The site on the PRC-barrel domain-containing protein from Erysipelotrichaceae posed a problem of mixed chemistry. Its strands and loops presented valines and a leucine among aspartates, an asparagine and an arginine, so a binder had to cover nonpolar surface while accommodating charges of both signs.

Target sequence: MRFSEFCTKDVVSVDNGEVLGMPCDLEFDEHYQICILYVMSRPSGMKRLFPWLFHGEERMVRIAQIVRVGKDVILVSTC

Starting antibody Fv: VH: EVQLVESGGGLVQPGGSLRLSCAASGFTISDYAMSWVRQAPGKGLEWVSVIWTDGSTKYADSVKGRFTISRHNSKNTLYLQMNSLRAEDTAVYYCARMFLKSKVWGQGTTVTVSS VL: DIVMTQSPSFLSASVGDRVTITCRASQGIDDFLAWYQQKPGKAPKLLIYAVDVLHSGVPSRFSGSGSGTEFTLTISSLQPEDFATYYCQQSRLNGSFTFGQGTKLEIK

A model of the two together, with the target as the first chain:
């Protein structure tokens, strides 16, 4: 699977249904293993009209938190 | 310890009302999707209602317009207001935290709707 | 509401048998599918969530599979304690939570 396909999926908590956003970046460890997935939420409401001023919030998800990678959704543990 | 305790069940006549309560401990109810599920004697599980973390609510078609789910966050308590009760509403009512990995169920409270 | 249809509604099998219970959703539910076990007089117990993720403490003889609208629960070697009613349940995000009608499993 290419990372661009991974980035098309919503990241959702299995604990409470919170939508964290979509994948935007990766972090590798010193052994070139992926250890962190960066997830960007989308700006909402009026902020969508000013993308040069407002960004989504970036959250870190450790790879170990990923429960399942589905077709449209990546399920993560947040507890 | 994570726990849910239901109360407020009883005997009521058709057309009557009851309010069920569910006291939660060991977690904050506003952080989770919270549900009511019922089971009539000898029958399967039937989902009744959910309140999502953002406060949005959904209801089974069989109870829409008659039942209202709500929560009181400072009391950490979930409620089900049941109006216009019918004989077919007779069941054990469970409070549950049951979205995906969530697995907390109460002991149930019995509602009997009978003349 | 999304209708969940289980098959079979009733199953009789011997200890050691492999049993399969199927669940069909009336529309796509992605991976928002769980399996519950309920014994008489008890609250339901979660077996599997997110289609195939085994809940902590559940024996490895239980497994789940499927995608989209069709899902299965498999017990690879039936044990006497597996006598129960089994439910699939969908919980599509921001929607309803609906159960299948249940499958009663009797052990010979």
């Amino acid at each position: 699977m290419r990372f661009s396909e991974f980035c098309t999926k919503d990241v959702v908590s299995v604990d409470n249904g919170e939508v964290l956003g979509m994948p935007c970046d990766l972090e590798f460890d010193e052994h070139y293993q992926i250890c962190i997935l960066y997830v960007m939420s989308r700006p909402s409401g009026m902020k969508r009209l000013f993308p040069w001023l407002f960004h989504g919030e970036e959250r870190m998800v450790r790879i170990a938190q990923i429960v399942r990678v589905g077709k449209d959704v990546i399920l993560v543990s947040t507890c | 310890e994570v726990q849910l305790v239901e109360s407020g069940g009883g005997l009521v006549q058709p057309g009557g009302s009851l309010r069920l309560s569910c006291a939660a401990s060991g977690f904050t109810i506003s952080d989770y999707a919270m549900s009511w599920v019922r089971q009539a004697p000898g029958k399967g599980l039937e989902w009744v209602s959910v309140i999502w973390t953002d406060g949005s609510t959904k209801y089974a078609d069989s109870v829409k317009g008659r039942f209202t789910i709500s929560r009181h966050n400072s009391k950490n308590t979930l409620y089900l207001q049941m109006n216009s009760l019918r004989a077919e509403d007779t069941a054990v009512y469970y409070c549950a935290r049951m979205f995906l990995k969530s697995k907390v169920w109460g002991q149930g409270t019995t509602v009997t709707v009978s003349s | 509401d999304i209708v969940m249809t289980q098959s079979p509604s009733f199953l009789s099998a011997s200890v050691g048998d492999r049993v399969t219970i199927t669940c069909r959703a009336s529309q796509g539910i992605d991976d928002f599918l769980a399996w519950y076990q309920q014994k008489p007089g008890k609250a339901p117990k979660l077996l599997i969530y997110a289609v195939d993720v085994l809940h902590s403490g559940v024996p490895s003889r239980f497994s789940g599979s499927g995608s989209g609208t069709e899902f299965t629960l498999t017990i690879s070697s039936l044990q006497p304690e597996d006598f129960a009613t089994y439910y699939c349940q969908q919980s599509r995000l921001n929607g309803s939570f609906t159960f299948g009608q249940g499958t009663k499993l009797e052990i010979k």

All structures and binding outcomes here were computed, not measured. Numbering is sequential along each chain; binder residues carry VH or VL, and unprefixed residues belong to the target. Each candidate was built on and compared with the best design so far, called the reference.

The first candidate combined VH Y32->L with VL Y49->W. The VH tyrosine had rested against D15 and N16, and the VL tyrosine against V14. Predicted affinity fell far below the reference. No reliable pose emerged, and the loss could not be assigned to either edit.

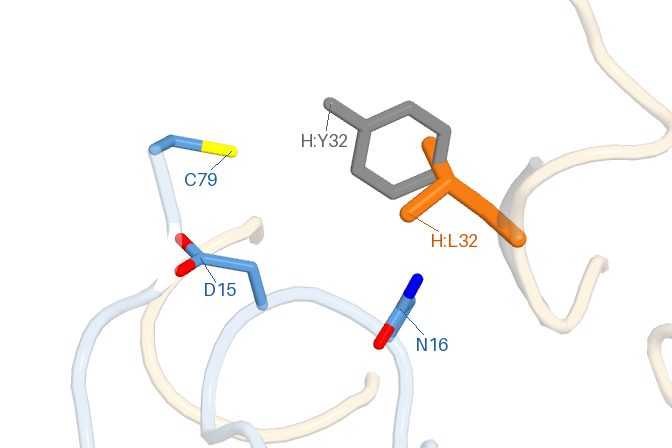
VH Y32->L overlaid on the reference pose near D15, N16 and C79, with the old side chain gray, the new one orange and target residues blue. The close-ups each come from a single predicted structure, whose polar contacts are dashed; only those that persist from model to model count as bonds in the text.

VH Y32->D and VH L100->E replaced the same VH tyrosine and a leucine that lay against V14 and L75. Modelled affinity was severely compromised, and the binder could not be placed with confidence. Acids beside D15 and on a nonpolar patch plausibly brought repulsion and the cost of burying charge.

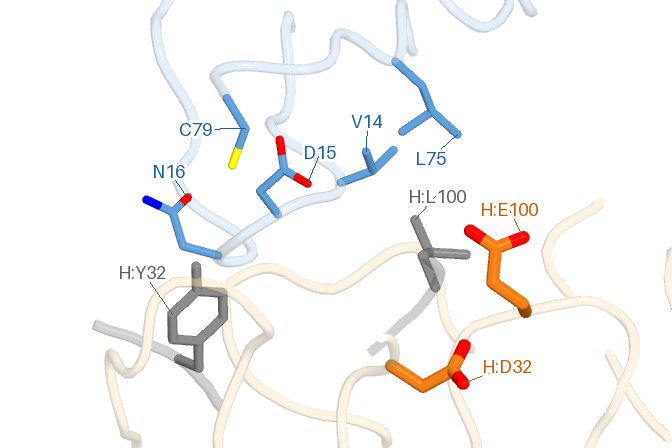
VH L100->E and VH Y32->D with V14, D15, N16 and L75.

VH Y32->W enlarged the ring beside D15 and N16, while VL V53->M lengthened a side chain touching V67. This candidate was expected to bind far less tightly. Its pose was uncertain, so crowding remained only a possible cause.

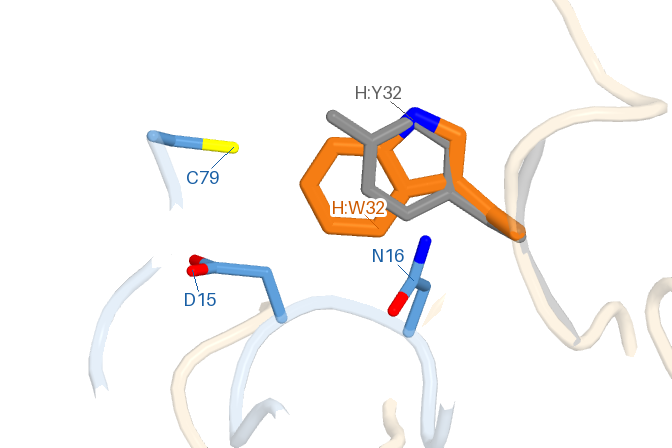
VH Y32->W overlaid on the reference pose near D15, N16 and C79.

VH K101->R came with VL H55->D. The lysine, in CDR-H3, had lain against V14 and shared a backbone-to-backbone hydrogen bond with it; the histidine had no steady target contact. The pair strengthened predicted binding and became the reference. Arginine kept both V14 interactions and added a salt bridge to D15 and a hydrogen bond to S77, while VL D55 made no steady contact. The broad guanidinium group, able to serve several partners at once, was the likelier contributor, though it was not tested alone.

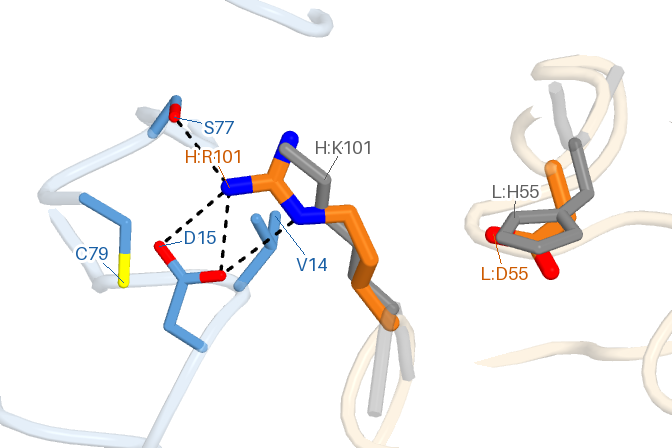
VH K101->R and VL H55->D, shown with V14, D15 and S77.

The next candidate carried VH D31->Y, VH R101->K and VL D31->Y. VH D31 had grazed N16, the arginine had engaged V14, D15 and S77, and VL D31 had formed a salt bridge with R68. The computed result was a loss. VH Y31 made a backbone hydrogen bond to N16, and the lysine kept V14 and D15 but not S77. VL Y31 lay against R68 and G70 without the salt bridge, while VL V51 left R68 and VL L93 reached V19. The added contacts apparently did not repay the lost polar ones.

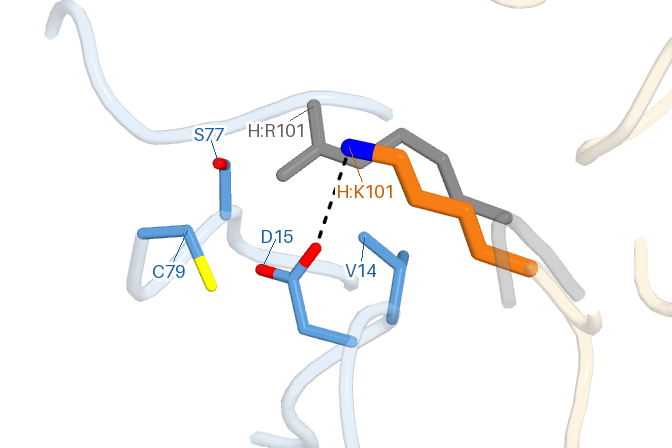
VH R101->K beside V14, D15 and S77.

VH F99->N, VL F32->V and VL A50->E were tried together. The VH ring had covered V14, N16 and G17, the VL ring had covered V73 and L75, and the alanine had brushed R68 and L75. The binder was predicted to hold on far more loosely than the reference, with no dependable pose. Removing both rings probably stripped away nonpolar packing, and a charge near L75 may have added to the cost.

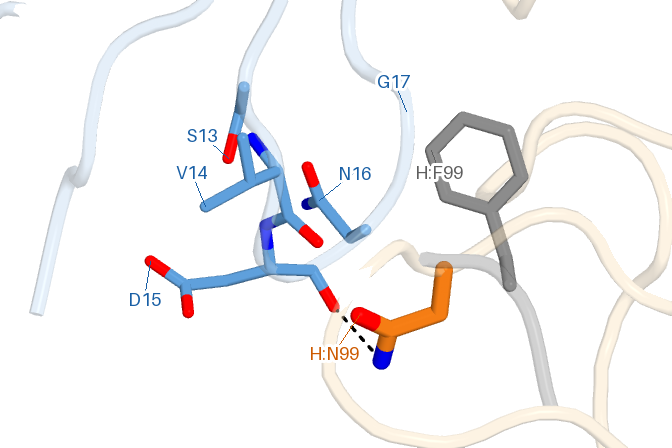
VH F99->N beside the target stretch from S13 to G17.

VH S102->A removed a hydroxyl from a residue in light contact with V14 and D15. Computed affinity declined steeply, and no trustworthy pose remained. Such faint contacts did not explain the drop, although the serine's hydrogen bond to the D15 backbone in the starting design suggested a polar role.

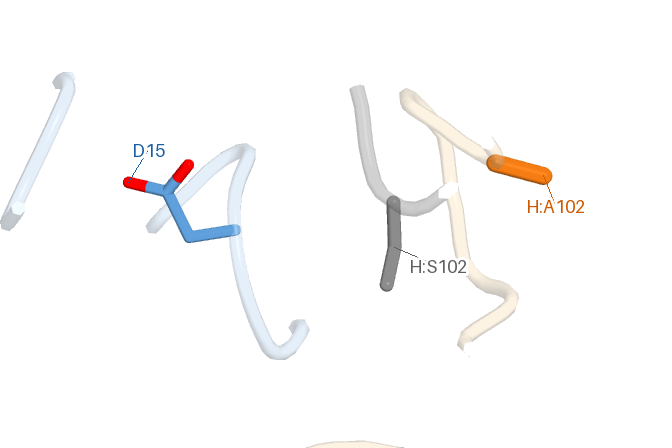
VH S102->A next to D15.

VL V53->N put an amide where valine had leaned on V67. Predicted affinity improved, and the edit was carried forward. Asparagine preserved that packing and hydrogen-bonded to the V67 backbone, so it probably helped by satisfying an exposed polar group on the strand.

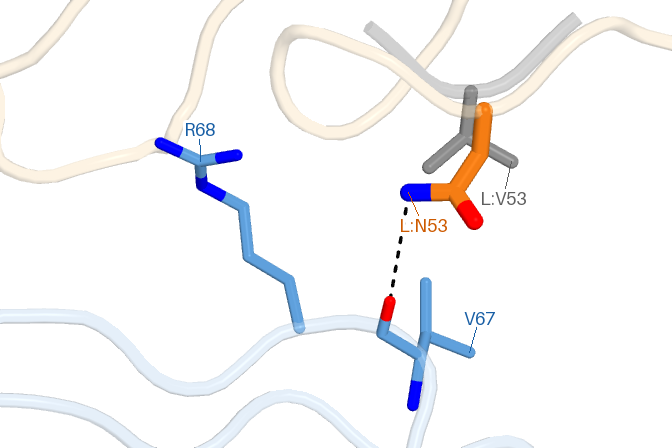
VL V53->N with V67 and R68.

VH D31->S, VH K103->S and VL R92->S exchanged three charged residues for serine. The aspartate had only skimmed N16, and neither basic residue had a steady target contact. The binder was expected to bind more tightly, and all three edits entered the reference. VH S31 made a backbone hydrogen bond to N16, while VL N53 lost its packing against V67. Either the new bond or the altered charge could have been responsible.

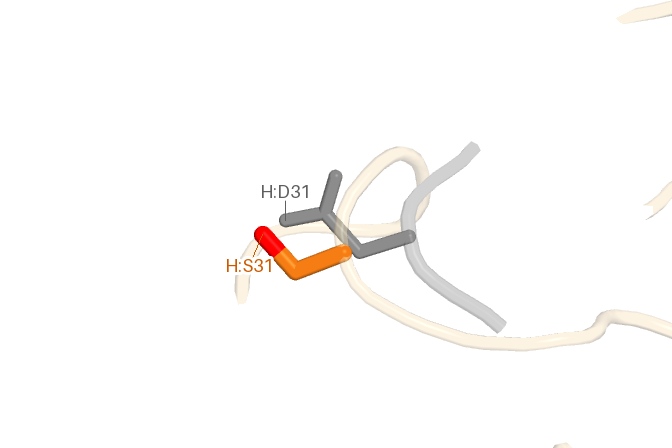
VH D31->S, with no target residue near enough to draw.

VH A33->I enlarged a residue at the fringe of N16, and VL F97->W enlarged one with no regular target contact. Together they weakened modelled binding. Isoleucine settled against N16 and tryptophan found no partner, but VH S31 lost its hydrogen bond to N16. The extra bulk may have shifted CDR-H1.

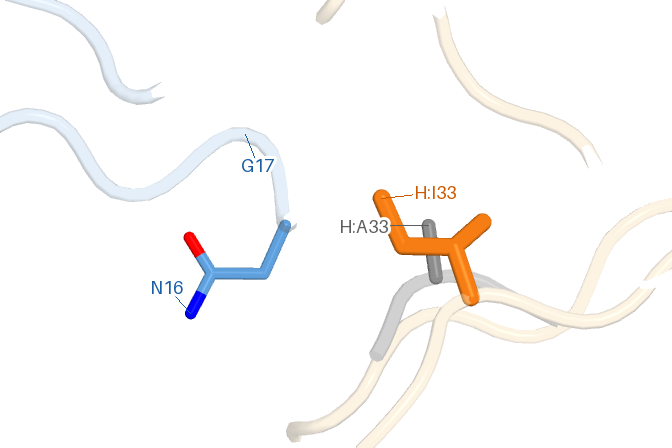
VH A33->I near N16 and G17.

VH Y32->K, VH S102->Y and VL L93->H followed. The tyrosine now only brushed D15, N16 and C79, the serine bonded to the D15 backbone, and the leucine rested on V12. The prediction was a large loss, without a credible pose. Giving up the serine's bond and putting a polar ring by V12 were plausible but inseparable causes.

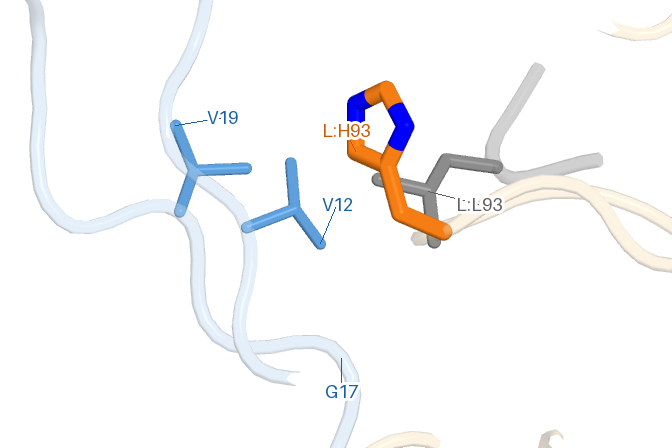
VL L93->H with V12, G17 and V19.

VH T53->S took a methyl group from a residue in marginal contact with N16. The modelled binder held on about as tightly as the reference, which was retained. Serine made no steady contact, VH S31 lost its bond to N16, and VL F32 gained packing on V12. These shifts may have offset each other.

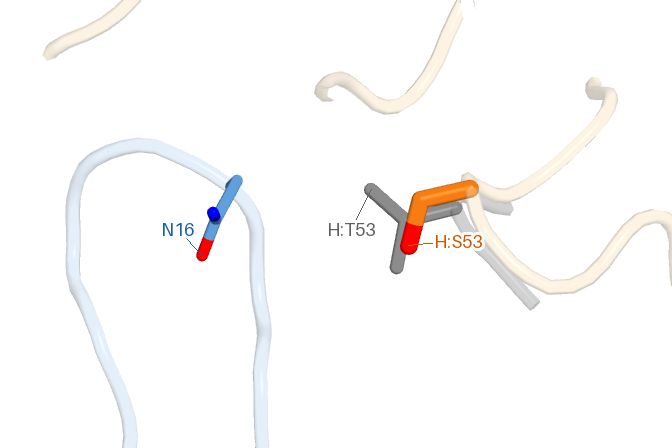
VH T53->S beside N16.

VL G95->T and VL S96->P altered neighbouring CDR-L3 residues, neither in steady contact with the target. Predicted affinity rose, and this candidate became the reference. The new residues made no steady contact either, but VL F32 extended its packing to V12. Replacing glycine and introducing proline both restrict a backbone, so a stiffer loop may have positioned the nearby side chains better.

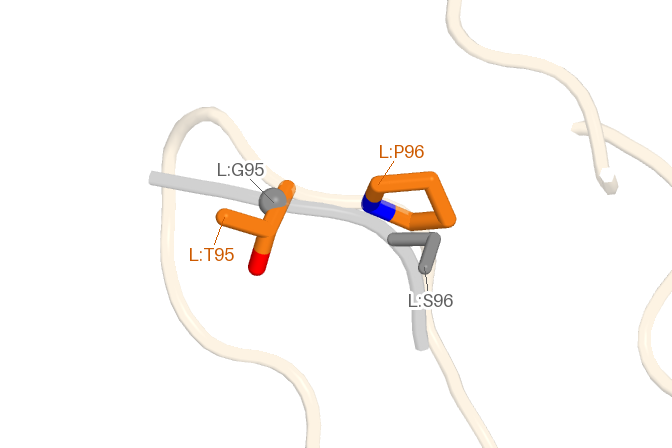
VL G95->T and VL S96->P, with no target residue within drawing range.

VL D30->I was paired with VL Y49->M. The aspartate had touched V73 while sitting near the like charge of D72, and the framework tyrosine had grazed V14 and V67. Computed affinity was badly compromised, and the pose was unresolved. The contacts offered little explanation, since removing the repulsion might have helped. Both candidates that replaced VL Y49 fared poorly, hinting at a supporting role for it.

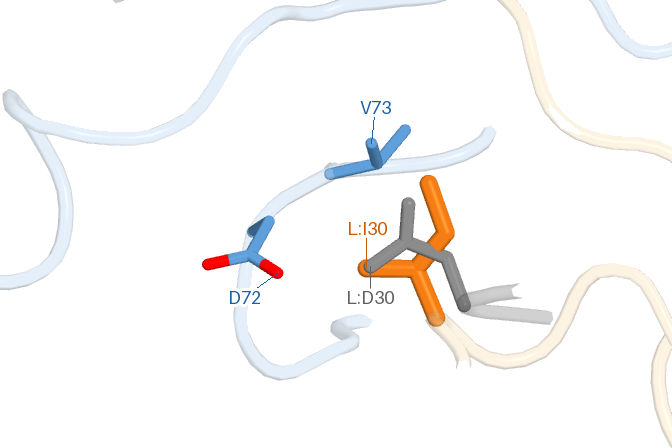
VL D30->I near D72 and V73.

VH T53->Y and VH S102->F placed rings where threonine now rested on N16 and serine bonded to the D15 backbone. The binder was expected to bind less tightly. Tyrosine lay against N16 and E18, and phenylalanine against D15, but the serine's hydrogen bond was gone, as was that from VH S31 to N16. Packing seemed a poor substitute for hydrogen bonds along this polar loop.

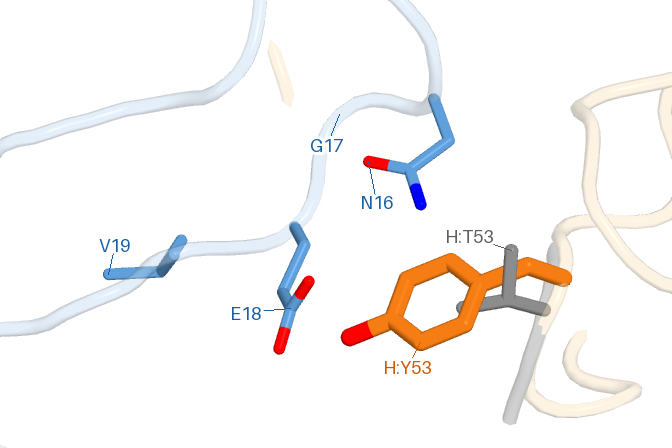
VH T53->Y with N16, G17, E18 and V19.

VH R101->Q and VL D52->E changed the arginine that engaged V14, D15 and S77 and an aspartate salt-bridged to R68. They greatly weakened predicted binding. Glutamate kept the R68 bridge, whereas glutamine held V14 but lost D15 and S77. The missing arginine interactions were the likelier cause, although a cost from the longer acid could not be excluded.

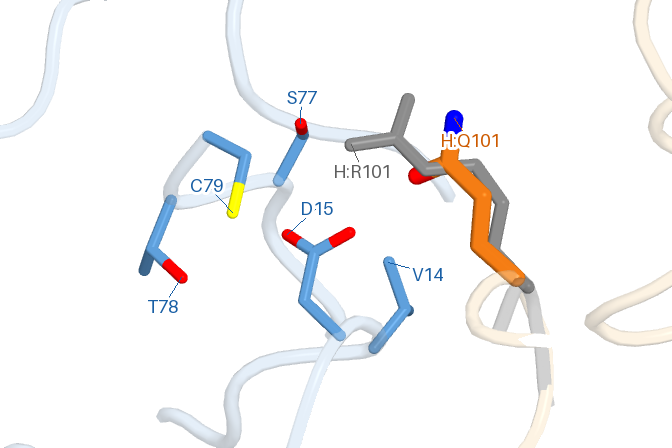
VH R101->Q beside V14, D15 and S77.

VH S31->F and VH L100->S replaced the serine with a backbone bond to N16 and the leucine spanning V14 and L75. The computed outcome was a heavy loss, with no settled pose. As with glutamate earlier, a polar residue at VH 100 probably suited this patch badly, though neither edit was tested alone.

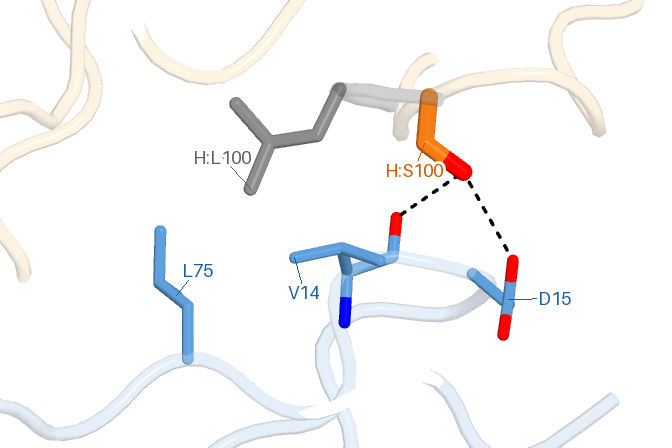
VH L100->S with V14, D15 and L75.

VH W52->L, VL F32->L and VL V51->Y were combined. The tryptophan had skimmed N16 and G17, the phenylalanine had covered V12, V73 and L75, and the valine had touched R68. The binder was predicted to hold on much more loosely than the reference and could not be reliably positioned. Leucine may have covered too little of the strands, or tyrosine may have crowded R68.

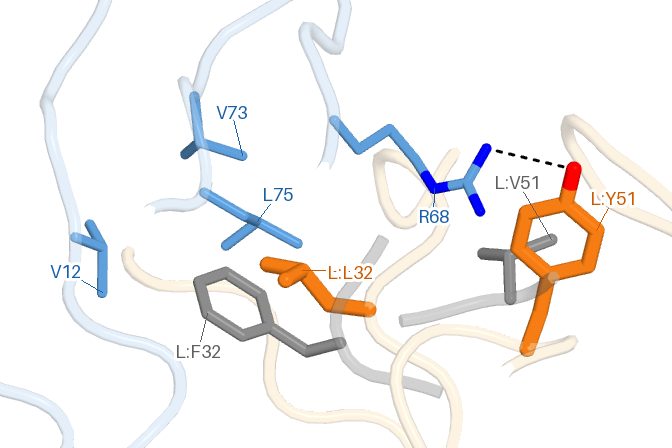
VL F32->L and VL V51->Y with V12, R68, V73 and L75.

The best design overall carried VH D31->S, VH K101->R, VH K103->S, VL V53->N, VL H55->D, VL R92->S, VL G95->T and VL S96->P. It had a confidently modelled interface and was predicted to bind far better than the start.

Final sequence: VH: EVQLVESGGGLVQPGGSLRLSCAASGFTISSYAMSWVRQAPGKGLEWVSVIWTDGSTKYADSVKGRFTISRHNSKNTLYLQMNSLRAEDTAVYYCARMFLRSSVWGQGTTVTVSS VL: DIVMTQSPSFLSASVGDRVTITCRASQGIDDFLAWYQQKPGKAPKLLIYAVDNLDSGVPSRFSGSGSGTEFTLTISSLQPEDFATYYCQQSSLNTPFTFGQGTKLEIK

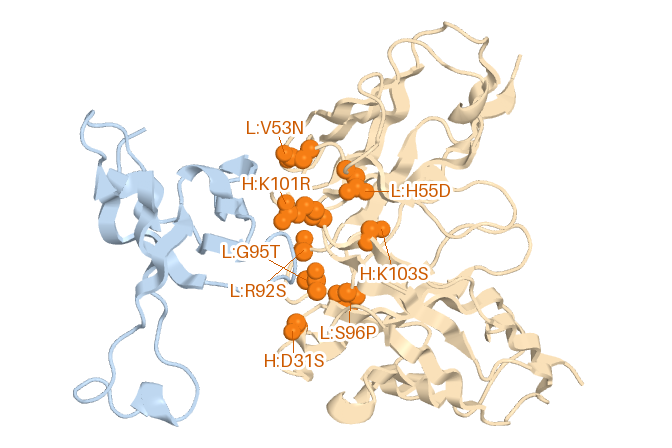
The whole final complex, with the target pale blue, the binder pale orange and side chains that differ from the start as orange spheres.

The predictions favored a nonpolar centre, with aromatic VH F99 over V14, N16 and G17, aliphatic VH L100 across V14 and L75, and aromatic VL F32 on V12, V73 and L75. Around it they favored matched charges: arginine at VH 101, reaching D15 and S77 while its backbone paired with V14, and acids at VL 31 and VL 52 facing R68. Small polar residues suited the loop at D15 and N16, most clearly serine at VH 102. Asparagine was preferred to valine at VL 53, although its V67 contacts did not persist in the final model, and threonine and proline at VL 95 and VL 96 helped as a pair without steady target contact.

The predictions disfavored polar or smaller replacements in the nonpolar centre, loss of the VH 101 arginine, and added bulk that cost hydrogen bonds to D15 or N16. Every candidate that replaced VH Y32 or VL Y49 also fared much worse, always alongside other edits, so keeping both tyrosines was the safer reading.